User: The target is a TIGR02301 family protein from unclassified Oceanicaulis, possibly just one domain of it: MRPLILAFGLMLAFAPLGEAQKLVRPPEYQDPYPVESLARVMGEMHYLDFACKGRQSQAWRDAMVELLDHEAPTRGGYRQRLVDRFNEGFRIQERRSPRCGAEEEMVRQTLAIEGEALSEQLRRTYLQ

The starting nanobody, numbered sequentially along its chain, is: QVKLEESGGGSVQAGGSLRLSCAASGHFYVNSAMGWFRQVPGKEREGVARILPSPGVTWYADSVRDRFTISQDNAKNTVYLQMNSLKLEDTAIYYCTLAYYSSSRSRGVQIVWGQGTQVTVSS

Predicted complex (target, then binder):
Amino acid sequence: MRPLILAFGLMLAFAPLGEAQKLVRPPEYQDPYPVESLARVMGEMHYLDFACKGRQSQAWRDAMVELLDHEAPTRGGYRQRLVDRFNEGFRIQERRSPRCGAEEEMVRQTLAIEGEALSEQLRRTYLQ
Amino acid sequence: QVKLEESGGGSVQAGGSLRLSCAASGHFYVNSAMGWFRQVPGKEREGVARILPSPGVTWYADSVRDRFTISQDNAKNTVYLQMNSLKLEDTAIYYCTLAYYSSSRSRGVQIVWGQGTQVTVSS
């Protein structure tokens, strides 16, 4: 049930993993729907890869498939909702159209911090 | 609703130094990244320096590496750009930026731009 937390952290290998878990999002913040929010973050990341790394980049789509298989393995409303959140995230960044390079990297790093915070929230929930 | 106020721009001779400041006011920004971009009229805006909110991981454009230093004072919600060994090519309008994730509405990353401050380097 929790490999996506580890996979998301591994996808962020260039982030400051050594101090990542006490990070930018203090423990007092809790997202009410962290799996949906994580799907949205993945969609935003996918747009950045699509726009700036090449249209054939599939890393975030593959990560999203893994999320779906672990959190919503059965077809149904919840699985569809997670897909909708991913697509929503993609459209958010498409509308903003950050320039590739320094602006896109600033957005990407902000998304990585949020994704790590959501993953840490999920880890705490599942290990309790 | 985040506002950015840049200061510290001006004129300086080549080889001189300036320190830009950018104060953020408004909403909570604990997961914000702050940075500086610059624009020469008629050219595309380019990134100069960026600092992550924790632990202060920095990035610099190759053209300014080892001459510019970005730092922050979280107690005052302020980021600084120390610019040393200034060159004619550093003449530009410098913009402070702040990027943050709006988790309350899942609106994604928001980027706020300052109004810009002129830096002019003369020989």

Reply: All structures and binding effects here are inferred by computation, not measured.

User: The first candidate swaps Asn31Ser in the binder's CDR1 and Gly108Asn in CDR3. Asn31 grazes target Val24, Ile113 and Glu114, and Gly108 grazes target Glu44 and Ile92. Is it predicted to outperform the starting design, our template?

Reply: No, it underperforms badly, with no reliable binding pose. Such light contacts don't explain that, though glycine may allow a loop shape that asparagine disfavors.

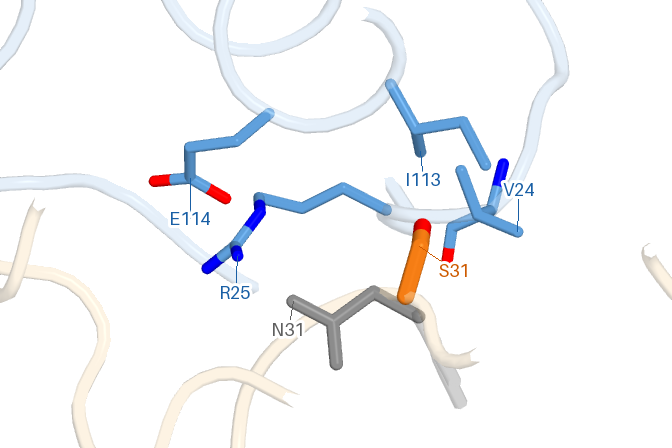
Asn31Ser on the template's pose near target Val24, Ile113 and Glu114, with the old side chain gray, the new one orange and target residues blue. Throughout, dashed lines are the polar contacts of just the one model drawn; the discussion ignores those that don't recur across predictions.

User: Next come Gly35Ser, Tyr101Arg and Gly108Trp. Gly35 brushes target Met106, Gly108 has its light contacts, and Tyr101 in CDR3 rests on target Val41, Leu111 and Glu114. Is tighter binding predicted?

Reply: No, far weaker, and the model cannot place the binder convincingly. Arginine may suit a partly greasy patch poorly, or the glycine sites may lack room.

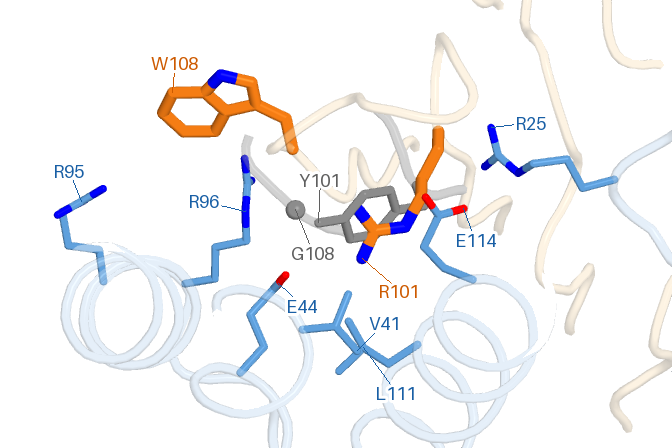
Tyr101Arg and Gly108Trp on the template's pose near target Val41, Glu44, Leu111 and Glu114.

User: Leu52 and Pro55 in CDR2 touch target Gln109 and Glu19, respectively. Val109 in CDR3 lies against target Val107, Thr110 and Leu111, its backbone hydrogen-bonding to target Glu44 and Arg96. Briefly: Leu52Tyr, Pro55Trp, Val109His and predicted binding?

Reply: They impair it severely, leaving no trustworthy pose. All three add bulk, and a polar histidine plausibly fits badly on valine's largely hydrophobic patch.

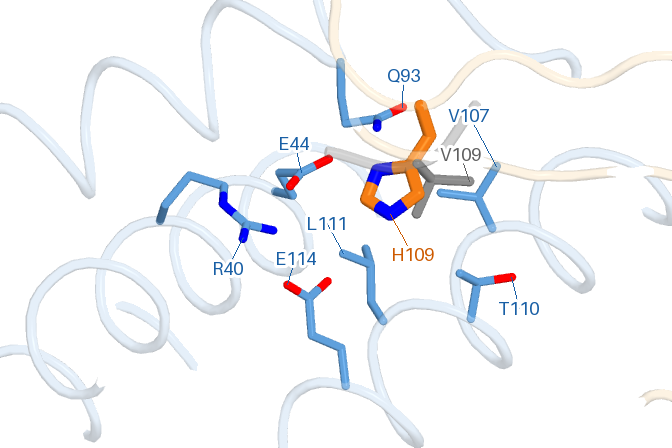
Val109His near target Glu44, Val107, Thr110 and Leu111.

User: In CDR3, Ser103 touches target Tyr29, and Ile111 touches target Glu103 and Val107. Claim: Ser103Thr with Ile111Phe is predicted to bind about as well as the template. True or false?

Reply: True, so the template stays. Thr103 keeps its contact, while Phe111 trades target Val107 for Met106. Binder Thr97 loses that methionine and binder Arg107 gains target Arg40, so the changes seem to cancel.

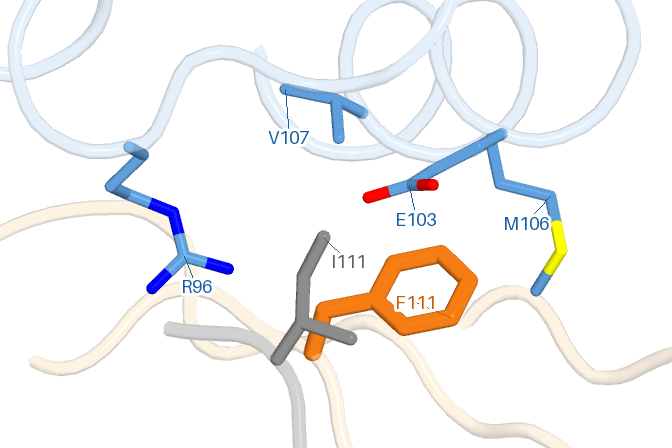
Ile111Phe near target Glu103, Met106 and Val107.

User: Ala99 in CDR3 sits on target Met106, and Ser103 on target Tyr29. Should the target be bound less tightly after Ala99Arg and Ser103Val?

Reply: Yes, much less tightly by prediction, with no credible pose. Valine resembles the tolerated threonine in size, so the likelier culprit is a long, charged arginine crowding the methionine.

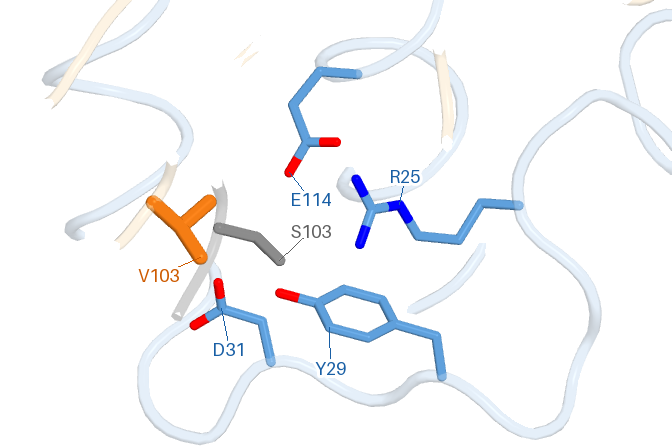
Ser103Val on the template's pose near target Tyr29, Asp31 and Glu114.

User: Arg50 in CDR2 contacts target Met106 and hydrogen-bonds to target Gln109 and the Ala102 backbone. Tyr101 covers target Val41, Leu111 and Glu114. What happens to binding with Arg50Lys and Tyr101Trp?

Reply: It likely drops sharply, as no dependable pose emerges. Lysine keeps the charge but lacks arginine's spread of hydrogen-bond donors, and tryptophan may be too large. Either could be responsible.

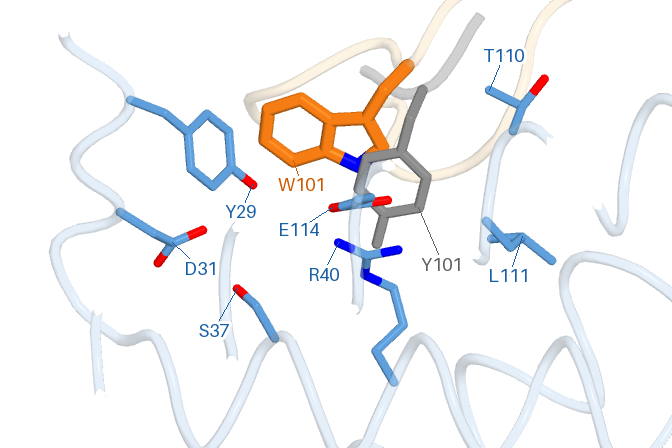
Tyr101Trp near target Arg40, Thr110, Leu111 and Glu114.

User: Leu52 touches target Gln109, while Ser106 and Gln110 in CDR3 only skim target Ile92 and Arg96, respectively. Does a candidate with Leu52Ile, Ser106Asp and Gln110Arg outperform the template?

Reply: No, they are predicted to perform alike, and the template stays. Ile52 adds target Ile113, and binder Arg107 gains target Arg40. Asp106 and Arg110 make no lasting contact, which may be why their charges are tolerated.

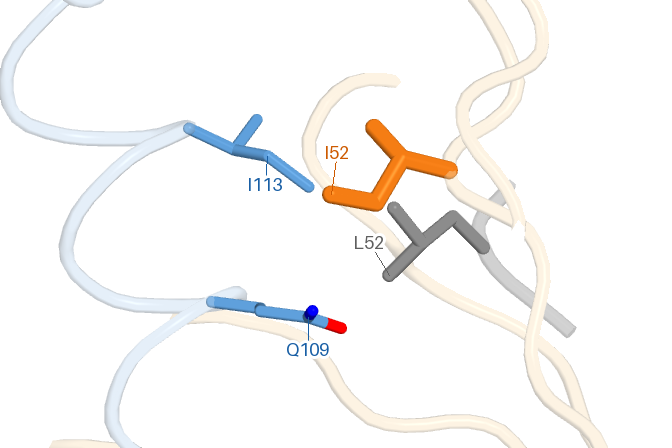
Leu52Ile near target Gln109 and Ile113.

User: Take Leu52Phe, again beside target Gln109, with Leu98Pro at a CDR3 residue that has no steady target contact. Does this candidate bind more tightly?

Reply: No, predicted binding is much weaker, without a convincing pose. Proline could disrupt the strand leading into CDR3. Both candidates with an aromatic residue at 52 also fare poorly, though neither isolates it.

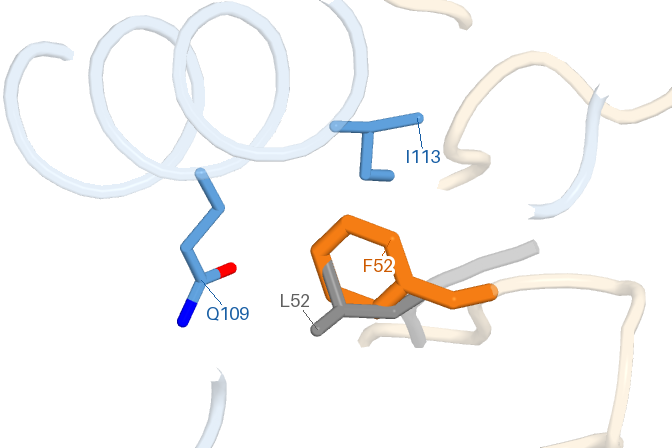
Leu52Phe near target Gln109 and Ile113.

User: Leu98 makes no steady contact, and Gln110 skims target Arg96. Briefly: Leu98Phe, Gln110Lys and predicted binding?

Reply: They impair it. Neither new residue holds onto the target, so contacts explain little. Since arginine at 110 is tolerated, phenylalanine may be disturbing the loop's base.

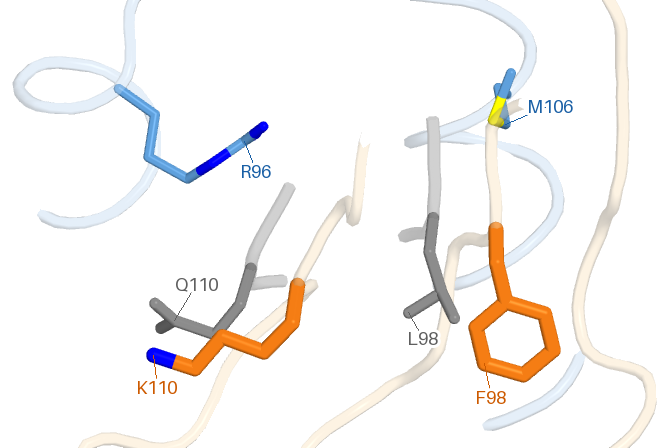
Gln110Lys and Leu98Phe with target Arg96 and Met106.

User: Pro53 in CDR2 just reaches target Ile113. Claim: Pro53Arg leaves predicted binding about the same. True or false?

Reply: False; it binds better in the prediction and becomes the template. Arg53 makes no steady contact, but the pose shifts. Binder Tyr29 meets the target's own Tyr29, Leu52 reaches target Ile113, and the Arg107 backbone bonds to target Arg96, while Arg50 loses its bond to target Gln109. Removing proline may let CDR2 settle differently.

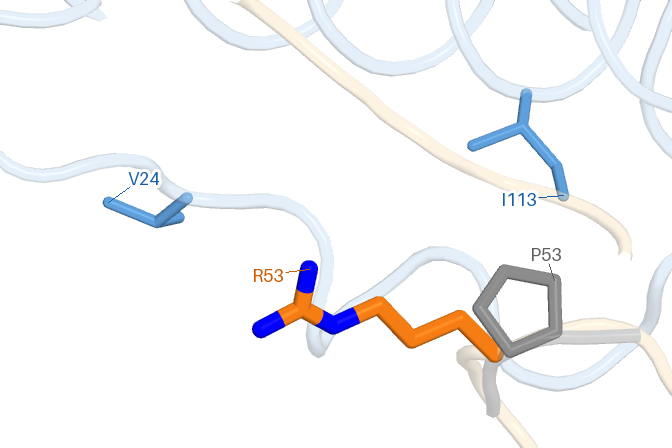
Pro53Arg near target Val24 and Ile113.

User: In this template, Arg105 in CDR3 forms salt bridges with target Asp31 and Glu114 and bonds to the target Tyr29 backbone, while lying near the like charge of target Arg25. Is the target bound less tightly after Arg105Ser?

Reply: Yes, far less tightly in the model. Ser105 makes only a backbone hydrogen bond to target Arg40. Binder Val109 also loses a backbone bond to target Gln93, and Gln110 leaves target Arg96. This lone swap suggests that the arginine anchors CDR3 to the acidic pair.

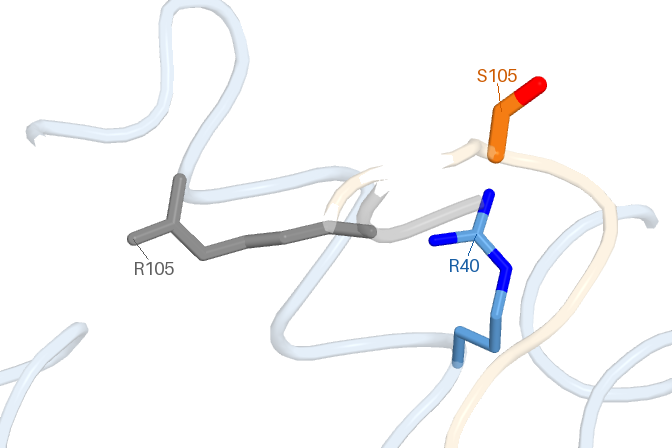
Arg105Ser near target Arg40, with the old binder laid onto the new pose.

User: In CDR1, binder Tyr29 leans on target Tyr29, and Val30 has no steady contact. What happens to binding with Tyr29Ser and Val30Ile?

Reply: It likely goes up, and both swaps join Pro53Arg in the template. Neither new residue touches the target consistently, so the contacts don't explain the gain.

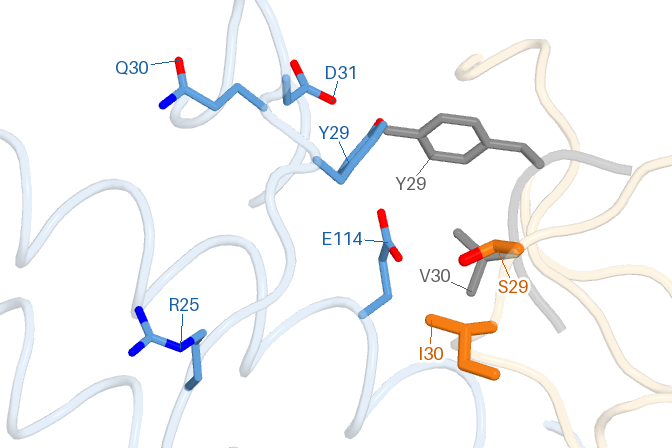
Tyr29Ser and Val30Ile near target Arg25, Tyr29 and Asp31.

User: Phe28 in CDR1 has no steady contact, while Asn31 now rests on target Ile113 and hydrogen-bonds to target Glu114. Does Phe28Thr with Asn31Asp outperform the template?

Reply: No, it is predicted to underperform greatly, with no reliable pose. Aspartate would replace a hydrogen-bond donor with a negative charge beside a glutamate, so repulsion is a plausible cause.

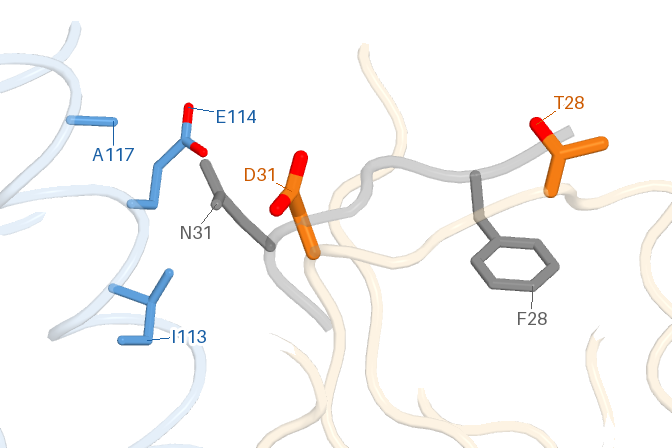
Asn31Asp and Phe28Thr on the template's pose near target Ile113, Glu114 and Ala117.

User: Ser32 in CDR1 grazes target Thr110. The Arg107 backbone bonds to target Arg96, which Gln110 also touches. Do Ser32Thr, Arg107Ser and Gln110Phe tighten binding?

Reply: No, it is predicted to be far weaker, and the binder finds no clear placement. Serine could make the same backbone bond, so an altered loop shape is possible, but no single swap can be blamed.

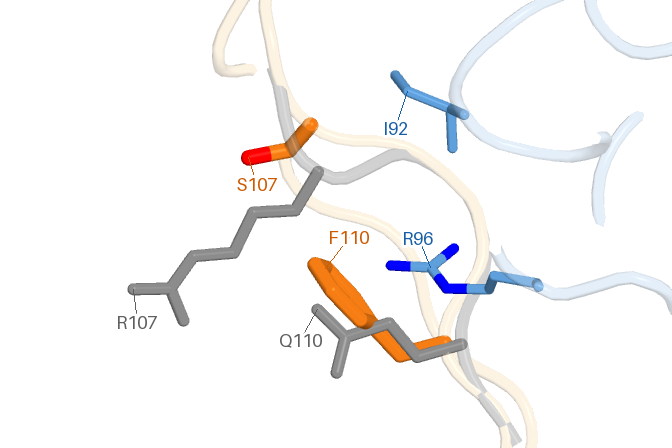
Arg107Ser and Gln110Phe near target Ile92 and Arg96.

User: Thr97 and Ala99 in CDR3 both press on target Met106, and Arg107 has that backbone bond. Briefly: Thr97Tyr, Ala99Thr, Arg107Trp and predicted binding?

Reply: They impair it heavily, giving no credible pose. Enlarging both residues may squeeze out the methionine, consistent with the Ala99Arg candidate, though replacing Arg107 could matter too.

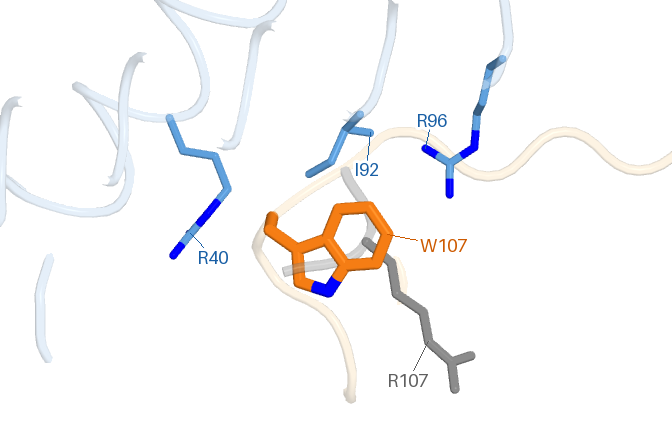
Arg107Trp on the template's pose near target Arg40, Ile92 and Arg96.

User: Ala33 in CDR1 touches target Met106, while Phe28 and Ser103 have no steady contact in this template. Claim: Phe28Thr, Ala33Val and Ser103Arg together leave predicted binding about equal. True or false?

Reply: False; predicted binding is better, and all three enter the template. Val33 touches target Met106 and Gln109. Arg103 rests on target Tyr29 and forms a salt bridge with target Glu114. The pose shifts, and CDR1 engages the target's N-terminal loop: Thr28 contacts Gln21 there, Ile30 contacts Leu23, both pair backbones with Val24, and the Gly26 backbone bonds to Gln21.

These gains apparently outweigh the lost links from binder Asn31, Leu52 and Arg107 to target Glu114, Gln109 and Arg96, respectively. No swap earns sole credit, but Phe28Thr's presence here points to Asn31Asp as the earlier problem.

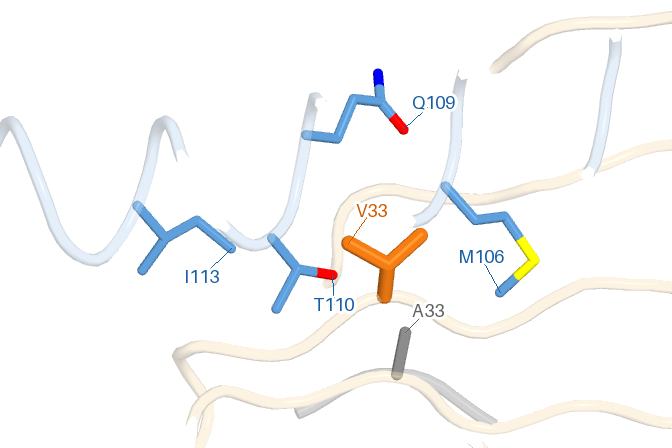
Ala33Val near target Met106, Gln109, Thr110 and Ile113.

User: Ile30 now lies along target Leu23, Val24 and Arg25. Arg50 touches target Glu105 and hydrogen-bonds to target Gln109, and Thr97 touches target Met106. Is the target bound less tightly after Ile30Lys, Arg50Lys and Thr97Ala?

Reply: Yes, much less tightly by prediction, so the template stays. Ala97 keeps the methionine, but Lys50 only brushes its neighbors and Lys30 loses steady contact. The pose shifts, and binder Gly26 and Thr28 release the target's loop. Lysine probably suits neither that greasy stretch, next to a positive arginine, nor Arg50's bonding role.

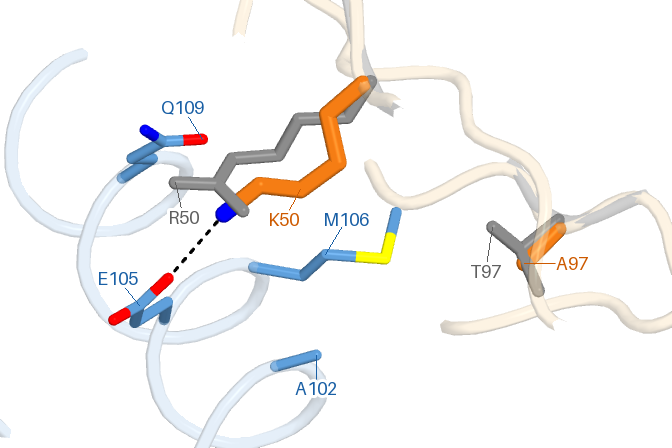
Arg50Lys and Thr97Ala near target Glu105, Met106 and Gln109, with the old binder laid onto the new pose.

User: Which design is best overall?

Reply: The template carrying Phe28Thr, Tyr29Ser, Val30Ile, Ala33Val, Pro53Arg and Ser103Arg. It has a confidently modelled interface and is predicted to bind far better than the start: QVKLEESGGGSVQAGGSLRLSCAASGHTSINSVMGWFRQVPGKEREGVARILRSPGVTWYADSVRDRFTISQDNAKNTVYLQMNSLKLEDTAIYYCTLAYYSRSRSRGVQIVWGQGTQVTVSS

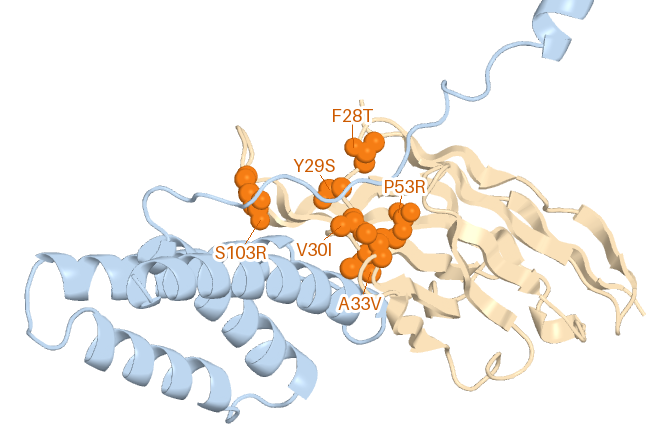
The final complex, with the target pale blue, the binder pale orange and side chains that differ from the start as orange spheres.

User: What does this target want from a binder?

Reply: The predictions favor hydrophobic packing on its helices. Target Met106 is surrounded by binder Phe37 and the compact Val33, Thr97 and Ala99. Binder Val109 covers target Val107, Thr110 and Leu111, with Tyr101 alongside, and a branched aliphatic residue at 52 suits target Ile113.

They also favor positive charge facing target Glu114 and Asp31, supplied in the final design by binder Arg103 and Arg107. Arg105 is worth keeping given its lone swap, although it is not among the final contacts, and Arg50 offers a hydrogen bond to target Gln109. The target's loop from Gln21 to Arg25 favors backbone pairing, from Thr28 and a hydrophobic Ile30 in CDR1 and from framework Asn74 and Asn77.

Mostly on the evidence of combined swaps, the predictions discourage enlarging binder 97, 99 or 109, replacing Tyr101 or Gly108, and placing aromatics at 52, lysine at 30 or 50, proline at 98, or an acid at 31 beside target Glu114.